# Fitting a minibinder to a HIT domain-containing protein

A protein surface built from loops and helices poses a mixed chemical problem. Its prolines, leucines and aromatic rings can be shielded from water by a partner, but the charged and polar groups among them must either stay hydrated or find new hydrogen bonds. The site considered here, on a HIT domain-containing protein, is such a surface, and a 63-residue minibinder meets it with strands and loops.

Target sequence: MDEWRSDRIGSALRGENPTVMARLPGAFAVIGDVQWLPGYCVLLVDREGVGSLTDLEPDERLQYLASMATLGGAVESACRTTDGGFRRLNFEILGNTDEFLHAHVWPRYDWEPAERVTKPVWLYPAEFWTLPSLRLGPQHDRLRSMITTELVRRGAAAVSH

Starting binder sequence: MKLIKLEKIAENYEILIWKEKDKYYLLLIDMTDKNGPKPMEKFDTKEEVLARAEKIKKEIQAQ

A model of the two together, with the target as the first chain:
Amino acid sequence: MDEWRSDRIGSALRGENPTVMARLPGAFAVIGDVQWLPGYCVLLVDREGVGSLTDLEPDERLQYLASMATLGGAVESACRTTDGGFRRLNFEILGNTDEFLHAHVWPRYDWEPAERVTKPVWLYPAEFWTLPSLRLGPQHDRLRSMITTELVRRGAAAVSH
Amino acid sequence: MKLIKLEKIAENYEILIWKEKDKYYLLLIDMTDKNGPKPMEKFDTKEEVLARAEKIKKEIQAQ
Repeated sequence: MDEWRSDRIGSALRGENPTVMARLPGAFAVIGDVQWLPGYCVLLVDREGVGSLTDLEPDERLQYLASMATLGGAVESACRTTDGGFRRLNFEILGNTDEFLHAHVWPRYDWEPAERVTKPVWLYPAEFWTLPSLRLGPQHDRLRSMITTELVRRGAAAVSH
Repeated sequence: MKLIKLEKIAENYEILIWKEKDKYYLLLIDMTDKNGPKPMEKFDTKEEVLARAEKIKKEIQAQ
């Protein structure tokens, strides 16, 4: 088991989380663990002990939301460039299972099944979440690099691995 | 969702086929293509999606 998967924020702080693309104010932008909706990214809060958005002080909360918007712009730009079926982003701050502050940035596409495209991504069947071949892999490196480039253009500090 | 087929057709390639409502969908998982992920393909019938899968399998196994 990769230790960073059970210590996402701590490993990011140590430079040991291989999914970190860039650092943003109050946050790490990471490439998502699954990529069957290409360009899925996550914004991790950049410190331990923060469970939800409202645990942050008001100015830090606004900073995190601004960083979430910056990540969204980068993801949308890269995904529109690579796929003419790009539809829109879904932004979600949950935290029910992994109890640290993180925001999901889900690209959604017109080629998704009609039954799925108008619904939350979490309603996709279990197979999409469990099949190893749908996980992040080397075939996603170009899109990851494009998102990282867009993040840097928007002021992020890229993280080399 | 009704899973129809998950098949590893070559070392770095898998095909996933499933049914949603009255349509059939195919996703080619090409682990060698660094240019971007492939869109899901939609078909009206089971016969059509299976024929598409067989064509992809033959093309990949021929390279």

Every structure and every shift in binding described here comes from computation, not experiment. Each candidate carries one substitution in the binder and is compared with the current lead, the best design up to that point.

## The binder's second strand and loops

With E to D at position 20, predicted affinity falls below that of the starting design, which remains the current lead. On the binder's second strand, E20 rests against target P113 and forms a salt bridge with target R116. Aspartate keeps the charge but is one methylene shorter. Reach may matter in this setting, although the candidate yields no reliable bound structure in which to check.

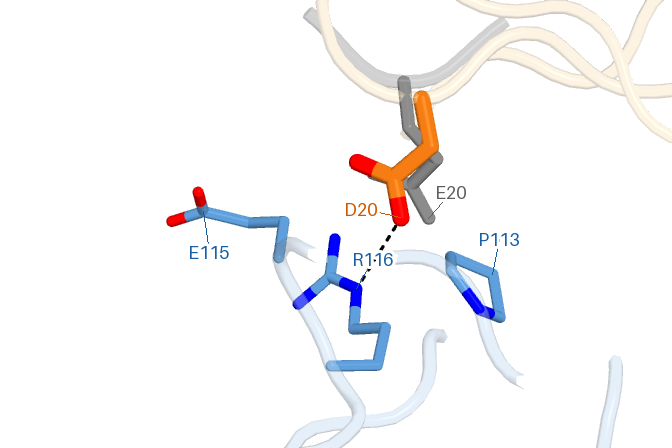
E to D at position 20, with the old side chain in gray, the new one in orange, and target P113, E115 and R116 in blue. These views use one predicted model apiece and draw its polar contacts as dashes; the text counts only contacts that most of the models share.

P to Y at position 39 deserves a look because it is predicted to impair binding severely. The binder's P39 lies in a loop against target W111, and the tyrosine candidate cannot be placed with confidence. Proline both restrains a backbone and fits compactly against an aromatic ring, and tyrosine may sacrifice either advantage. P39 stays.

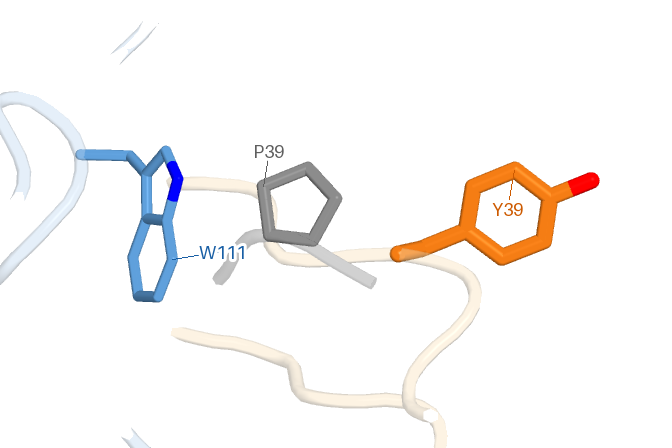
P to Y at position 39, laid onto the earlier design's pose beside target W111.

Following M to Q at position 31, the modelled complex stays about as strong as before. In a binder loop, M31 touches target S133 and Q139, whereas glutamine keeps only Q139. Elsewhere, binder K21 meets target E115, and binder D22 brings a like charge near that same residue. These changes may be minor or may cancel, and the lead keeps methionine.

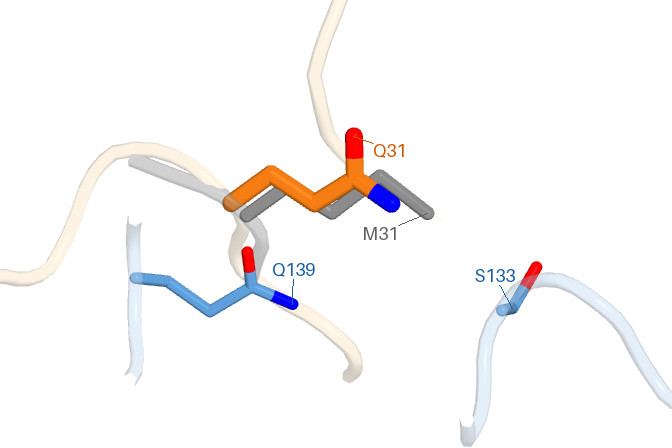
M to Q at position 31, with target S133 and Q139.

For W to I at position 18, the predicted outcome is a loss of affinity. From the second strand, the broad indole of binder W18 spans target P113 and F128, but isoleucine reaches only F128. The smaller covered surface probably accounts for the loss, despite a new contact between binder K21 and target E115. Tryptophan is retained.

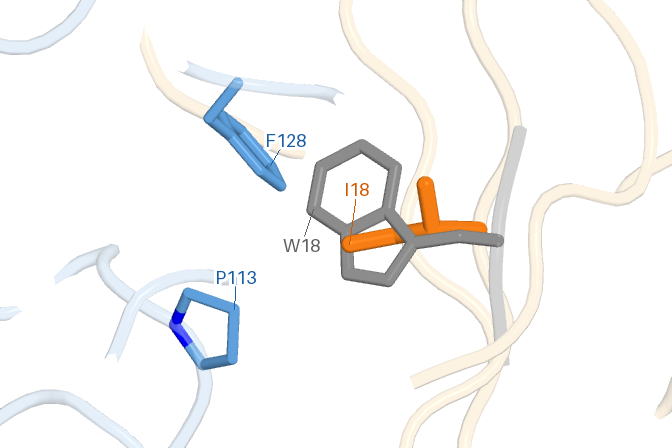
W to I at position 18, with target P113 and F128.

If the binder acquires P to W at position 39, the complex is expected to be far less stable. No dependable arrangement emerges to replace the fit of binder P39 against target W111. Tryptophan thus behaves like tyrosine, suggesting that a large aromatic ring cannot stand in for proline's small size or backbone restraint. The lead is unchanged.

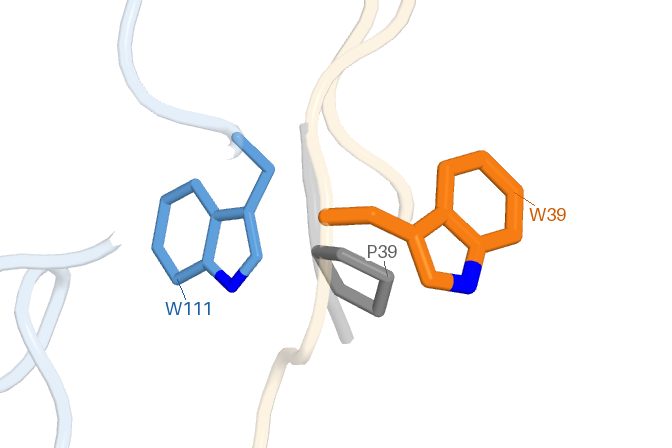
P to W at position 39, with target W111.

With P to V at position 37, the binder appears in the prediction to hold the target less tightly. This binder loop proline nestles against target P38 and H140, while the valine candidate's placement is uncertain. Valine is similarly small and nonpolar, so the missing ring, and its effect on loop shape, is a plausible cause. Proline stays.

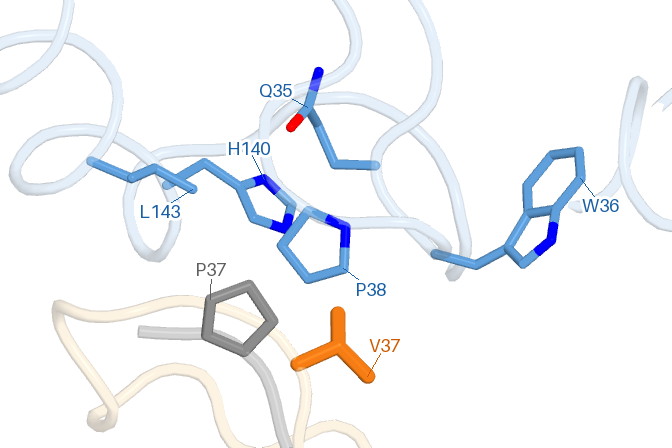
P to V at position 37, with target Q35, W36, P38, H140 and L143.

M to I at position 1 leaves predicted affinity far below that of the current lead. The binder's M1 lies against target P125 and F128, and with isoleucine no trustworthy complex is found. A flexible, unbranched methionine may settle against these rings in a way that a branched side chain cannot. The substitution is set aside.

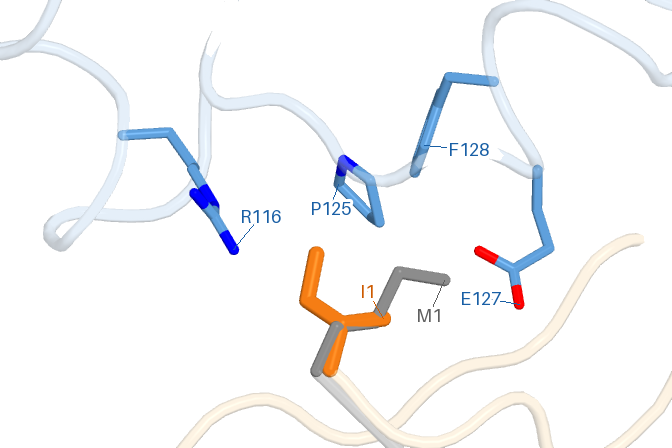
M to I at position 1, with target R116, P125, E127 and F128.

## Beside target L131, S133 and Q139

L to H at position 6 merits attention because it improves predicted binding, and this candidate becomes the current lead. On the binder's first strand, both leucine and histidine touch target L131, so the contacts do not explain the gain. One possibility is that histidine, a flat ring with polar edges, preserves packing while better suiting nearby water or polar groups.

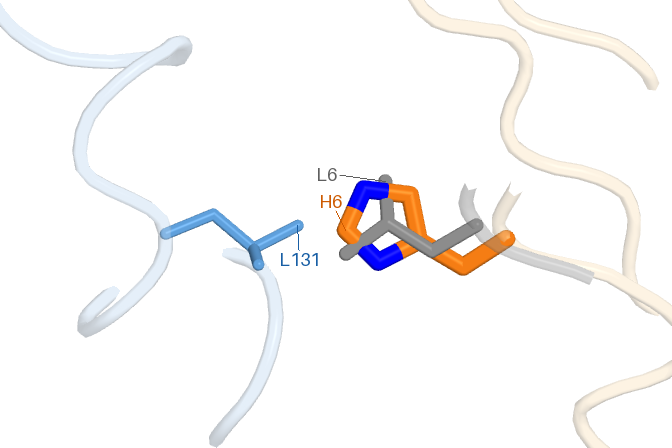
L to H at position 6, with target L131.

Owing to E to I at position 14, the modelled complex weakens sharply. Binder E14, on the second strand, forms a hydrogen bond with target S133. An isoleucine side chain cannot accept that bond, which is a likely reason for the loss, though no convincing bound structure is available to confirm it. The lead keeps glutamate.

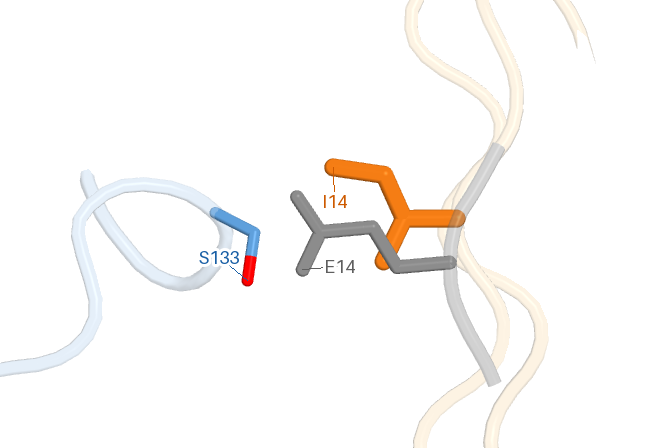
E to I at position 14, with target S133.

For I to F at position 29, the prediction is a large loss of affinity. On the third strand, binder I29 fits against target S133 and L134. The phenylalanine candidate has no well-defined placement, perhaps because its longer, rigid ring crowds a space that isoleucine fits. It is not carried forward.

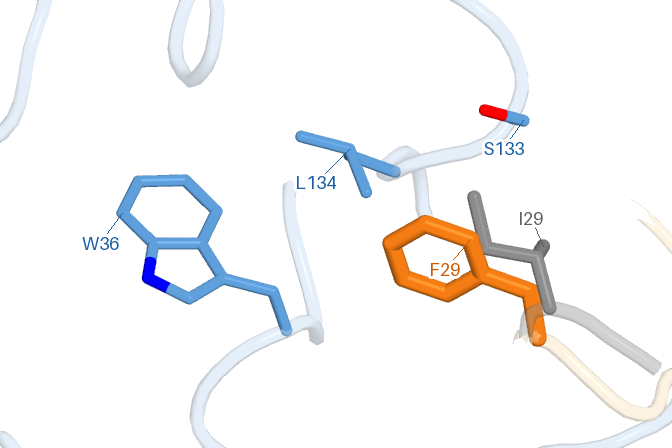
I to F at position 29, with target W36, S133 and L134.

Assuming the binder takes on D to G at position 33, the complex is expected to be far more stable. Both residues only graze target Q139 from a binder loop, and binder P37 loses its contact with target H140, so the contacts offer no explanation. Glycine may permit a more comfortable turn, or removing the charge may help. The current lead now carries H6 and G33.

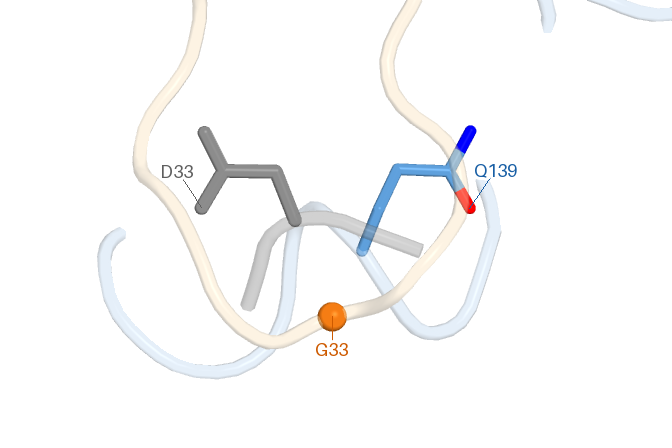
D to G at position 33, with target Q139.

## The binder's N terminus and sheet

With M to R at position 1, the binder is predicted to grip the target much less tightly. Arginine is long and flexible like methionine, but it would bring a charged tip to where binder M1 covers target P125 and F128. That mismatch may be why no reliable complex emerges. Methionine stays.

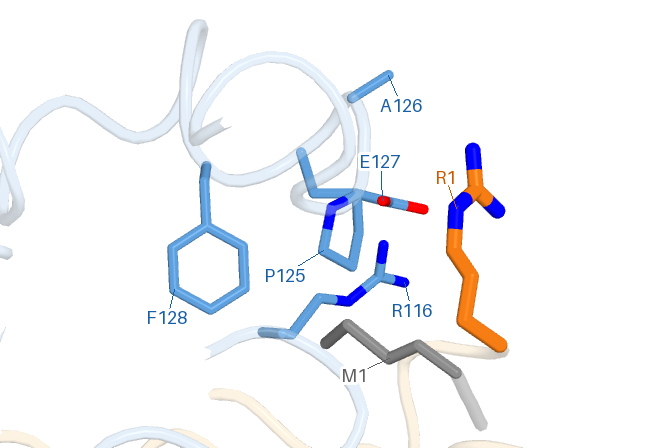
M to R at position 1, with target R116, P125, A126, E127 and F128.

H to M at position 6 puts computed affinity far below that of the current lead. Methionine still touches target L131, but binder W18 loses target P113 and binder M31 loses target S133. Since histidine also outperforms leucine, nonpolar contact alone seems not to be what counts here, and the residue may influence how the whole sheet sits. H6 is retained.

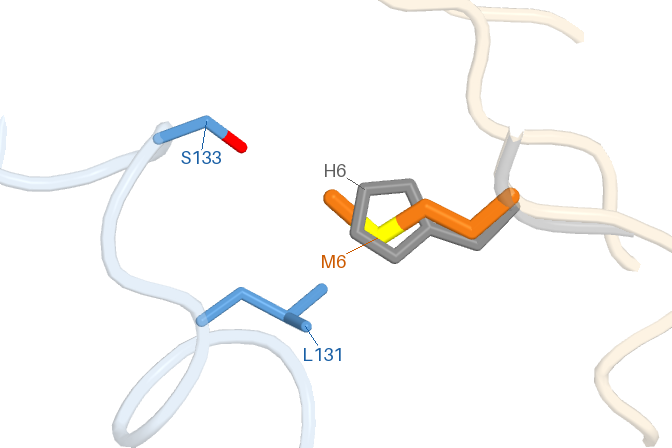
H to M at position 6, with target L131 and S133.

Y to K at position 13 is worth examining because it greatly impairs predicted binding. Binder Y13, on the second strand, makes no consistent contact with the target, and the lysine candidate cannot be positioned reliably. Direct contacts therefore give no answer, though tyrosine may support the binder's own fold. The lead keeps it.

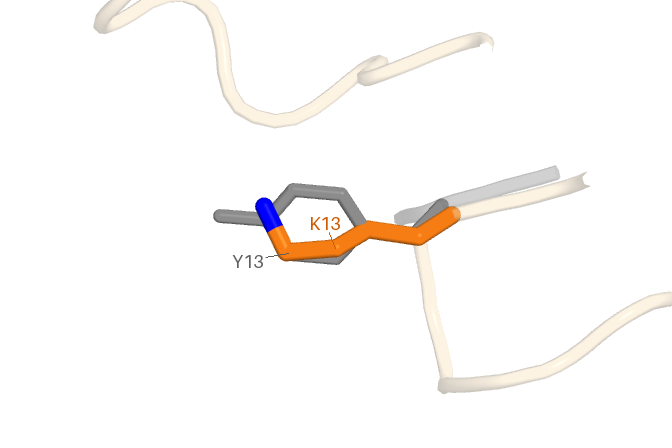
Y to K at position 13, with no target residue near enough to be drawn.

After Y to M at position 25, the modelled complex holds about as well as before. On the third strand, binder Y25 touches target P113 and forms a hydrogen bond to the backbone of target A114. Methionine keeps only the packing, and binder W18 loses target P113. Possibly in compensation, binder K42 meets target W111 and hydrogen bonds to the backbone of target E112, although binder E20 also nears the like charge of target E115. The lead is unchanged.

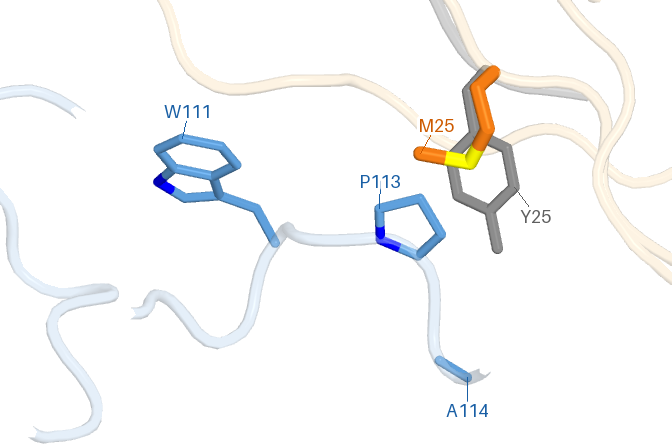
Y to M at position 25, with target W111, P113 and A114.

For M to I at position 1, now made alongside H6 and G33, the predicted outcome is again a loss of affinity. This time a bound structure is available, in which isoleucine keeps target P125 but misses target F128. New contacts from binder E20 and K21 to target E115, including a salt bridge from the lysine, do not make up the difference. Methionine's reach seems to matter, and it stays.

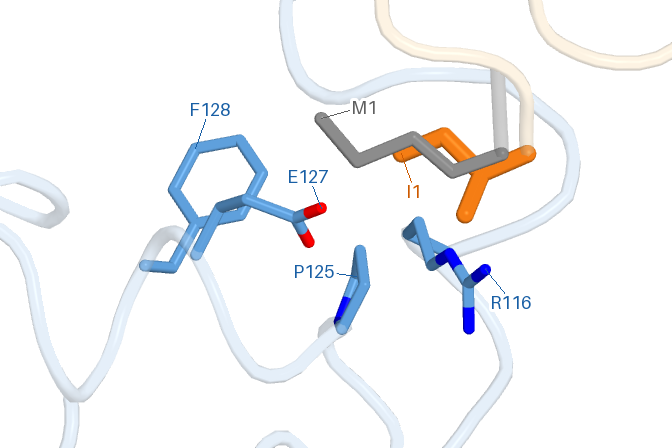
M to I at position 1, with target R116, P125, E127 and F128.

## Around target P113 and P138

Should the current lead acquire E to D at position 20, the complex is expected to be more stable. Aspartate keeps the salt bridge to target R116 and lies against target E115 instead of P113. Binder M1 gains target P113 and R116, and binder W18 gains target L134. Meanwhile binder H6 and L16 leave target L131, and L16 also leaves target F128.

The same substitution lowers predicted affinity in the starting design. The scattered changes seen here suggest that, with H6 and G33 present, the binder can settle into a shifted position that suits the shorter acid. This candidate becomes the current lead.

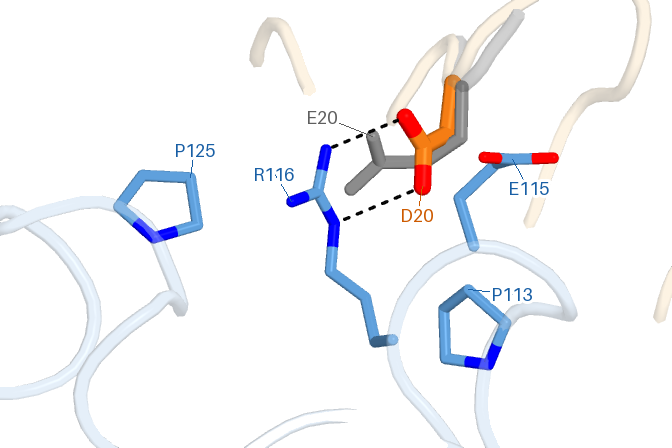
E to D at position 20, with target P113, E115, R116 and P125.

With M to N at position 31, the modelled binder appears to hold the target about as tightly. Binder M31 now only brushes target P138 and Q139. Asparagine sits against P138, while binder I29 gains target S133 and binder P37 gains target Q139. As with glutamine, a polar amide seems tolerated without clear benefit, so the lead keeps methionine.

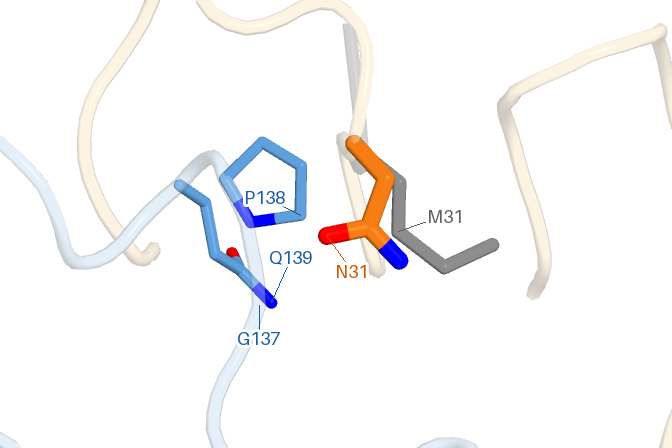
M to N at position 31, with target G137, P138 and Q139.

Y to F at position 25 diminishes predicted affinity relative to the current lead. Phenylalanine still touches target P113 but lacks the hydroxyl that bonds to the backbone of target A114. New contacts of binder D20 with target P113 and binder I29 with target S133 do not offset the change. The lost bond is a likely cause, and methionine, in an earlier lead, may escape this cost through the contacts gained by binder K42. Tyrosine stays.

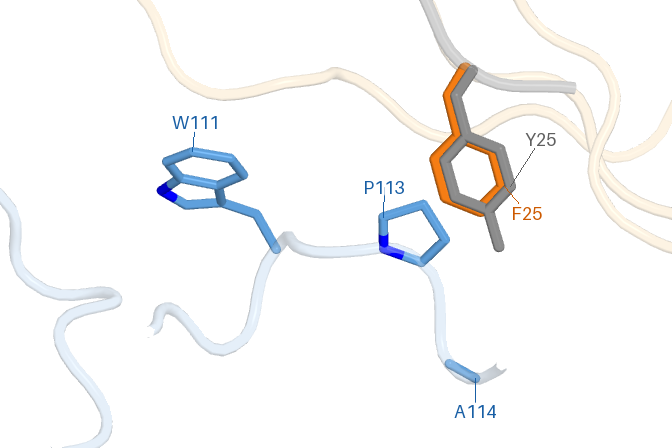
Y to F at position 25, with target W111, P113 and A114.

## The interface as a whole

The best design overall combines L to H at position 6, D to G at position 33 and E to D at position 20. It is predicted to bind far better than the starting design, and its interface is modelled with confidence.

Final binder sequence: MKLIKHEKIAENYEILIWKDKDKYYLLLIDMTGKNGPKPMEKFDTKEEVLARAEKIKKEIQAQ

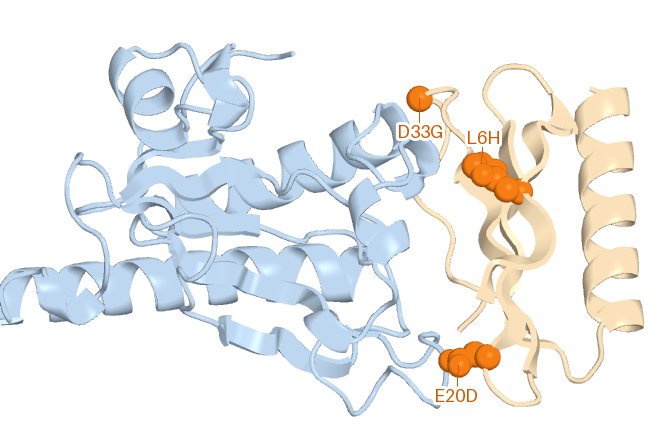
The whole final complex, with the target in pale blue, the binder in pale orange and the side chains that differ from the start as orange spheres.

The predictions favor well-fitted nonpolar cover for the target's prolines and aromatic rings. In the final model, flexible binder M1 reaches target P113, R116, Y124, P125 and F128. The broad ring of binder W18 covers target F128 and L134 and forms a hydrogen bond with target E127. Binder P37 meets target P38 and H140, binder P39 meets target W111, and binder M40, which is never varied, touches target W111, P113 and F128.

Around this packing, the predictions favor matched polar groups. Binder H6 and E14 form hydrogen bonds with target S133, and binder Y25 with the backbone of target A114. Binder D20 pairs with target R116, and binder K21 with target E115. The preferred length of the acid at position 20 depends on the rest of the binder. Glycine is favored at binder position 33 despite scant contact, while position 31 tolerates amides and position 25 tolerates methionine.

The predictions argue against isoleucine or arginine at binder position 1, leucine or methionine at 6, isoleucine at 14 or 18, phenylalanine at 25 or 29, valine at 37 and large aromatic rings at 39. They also disfavor lysine at position 13, a reminder that a residue can matter without steadily touching the target.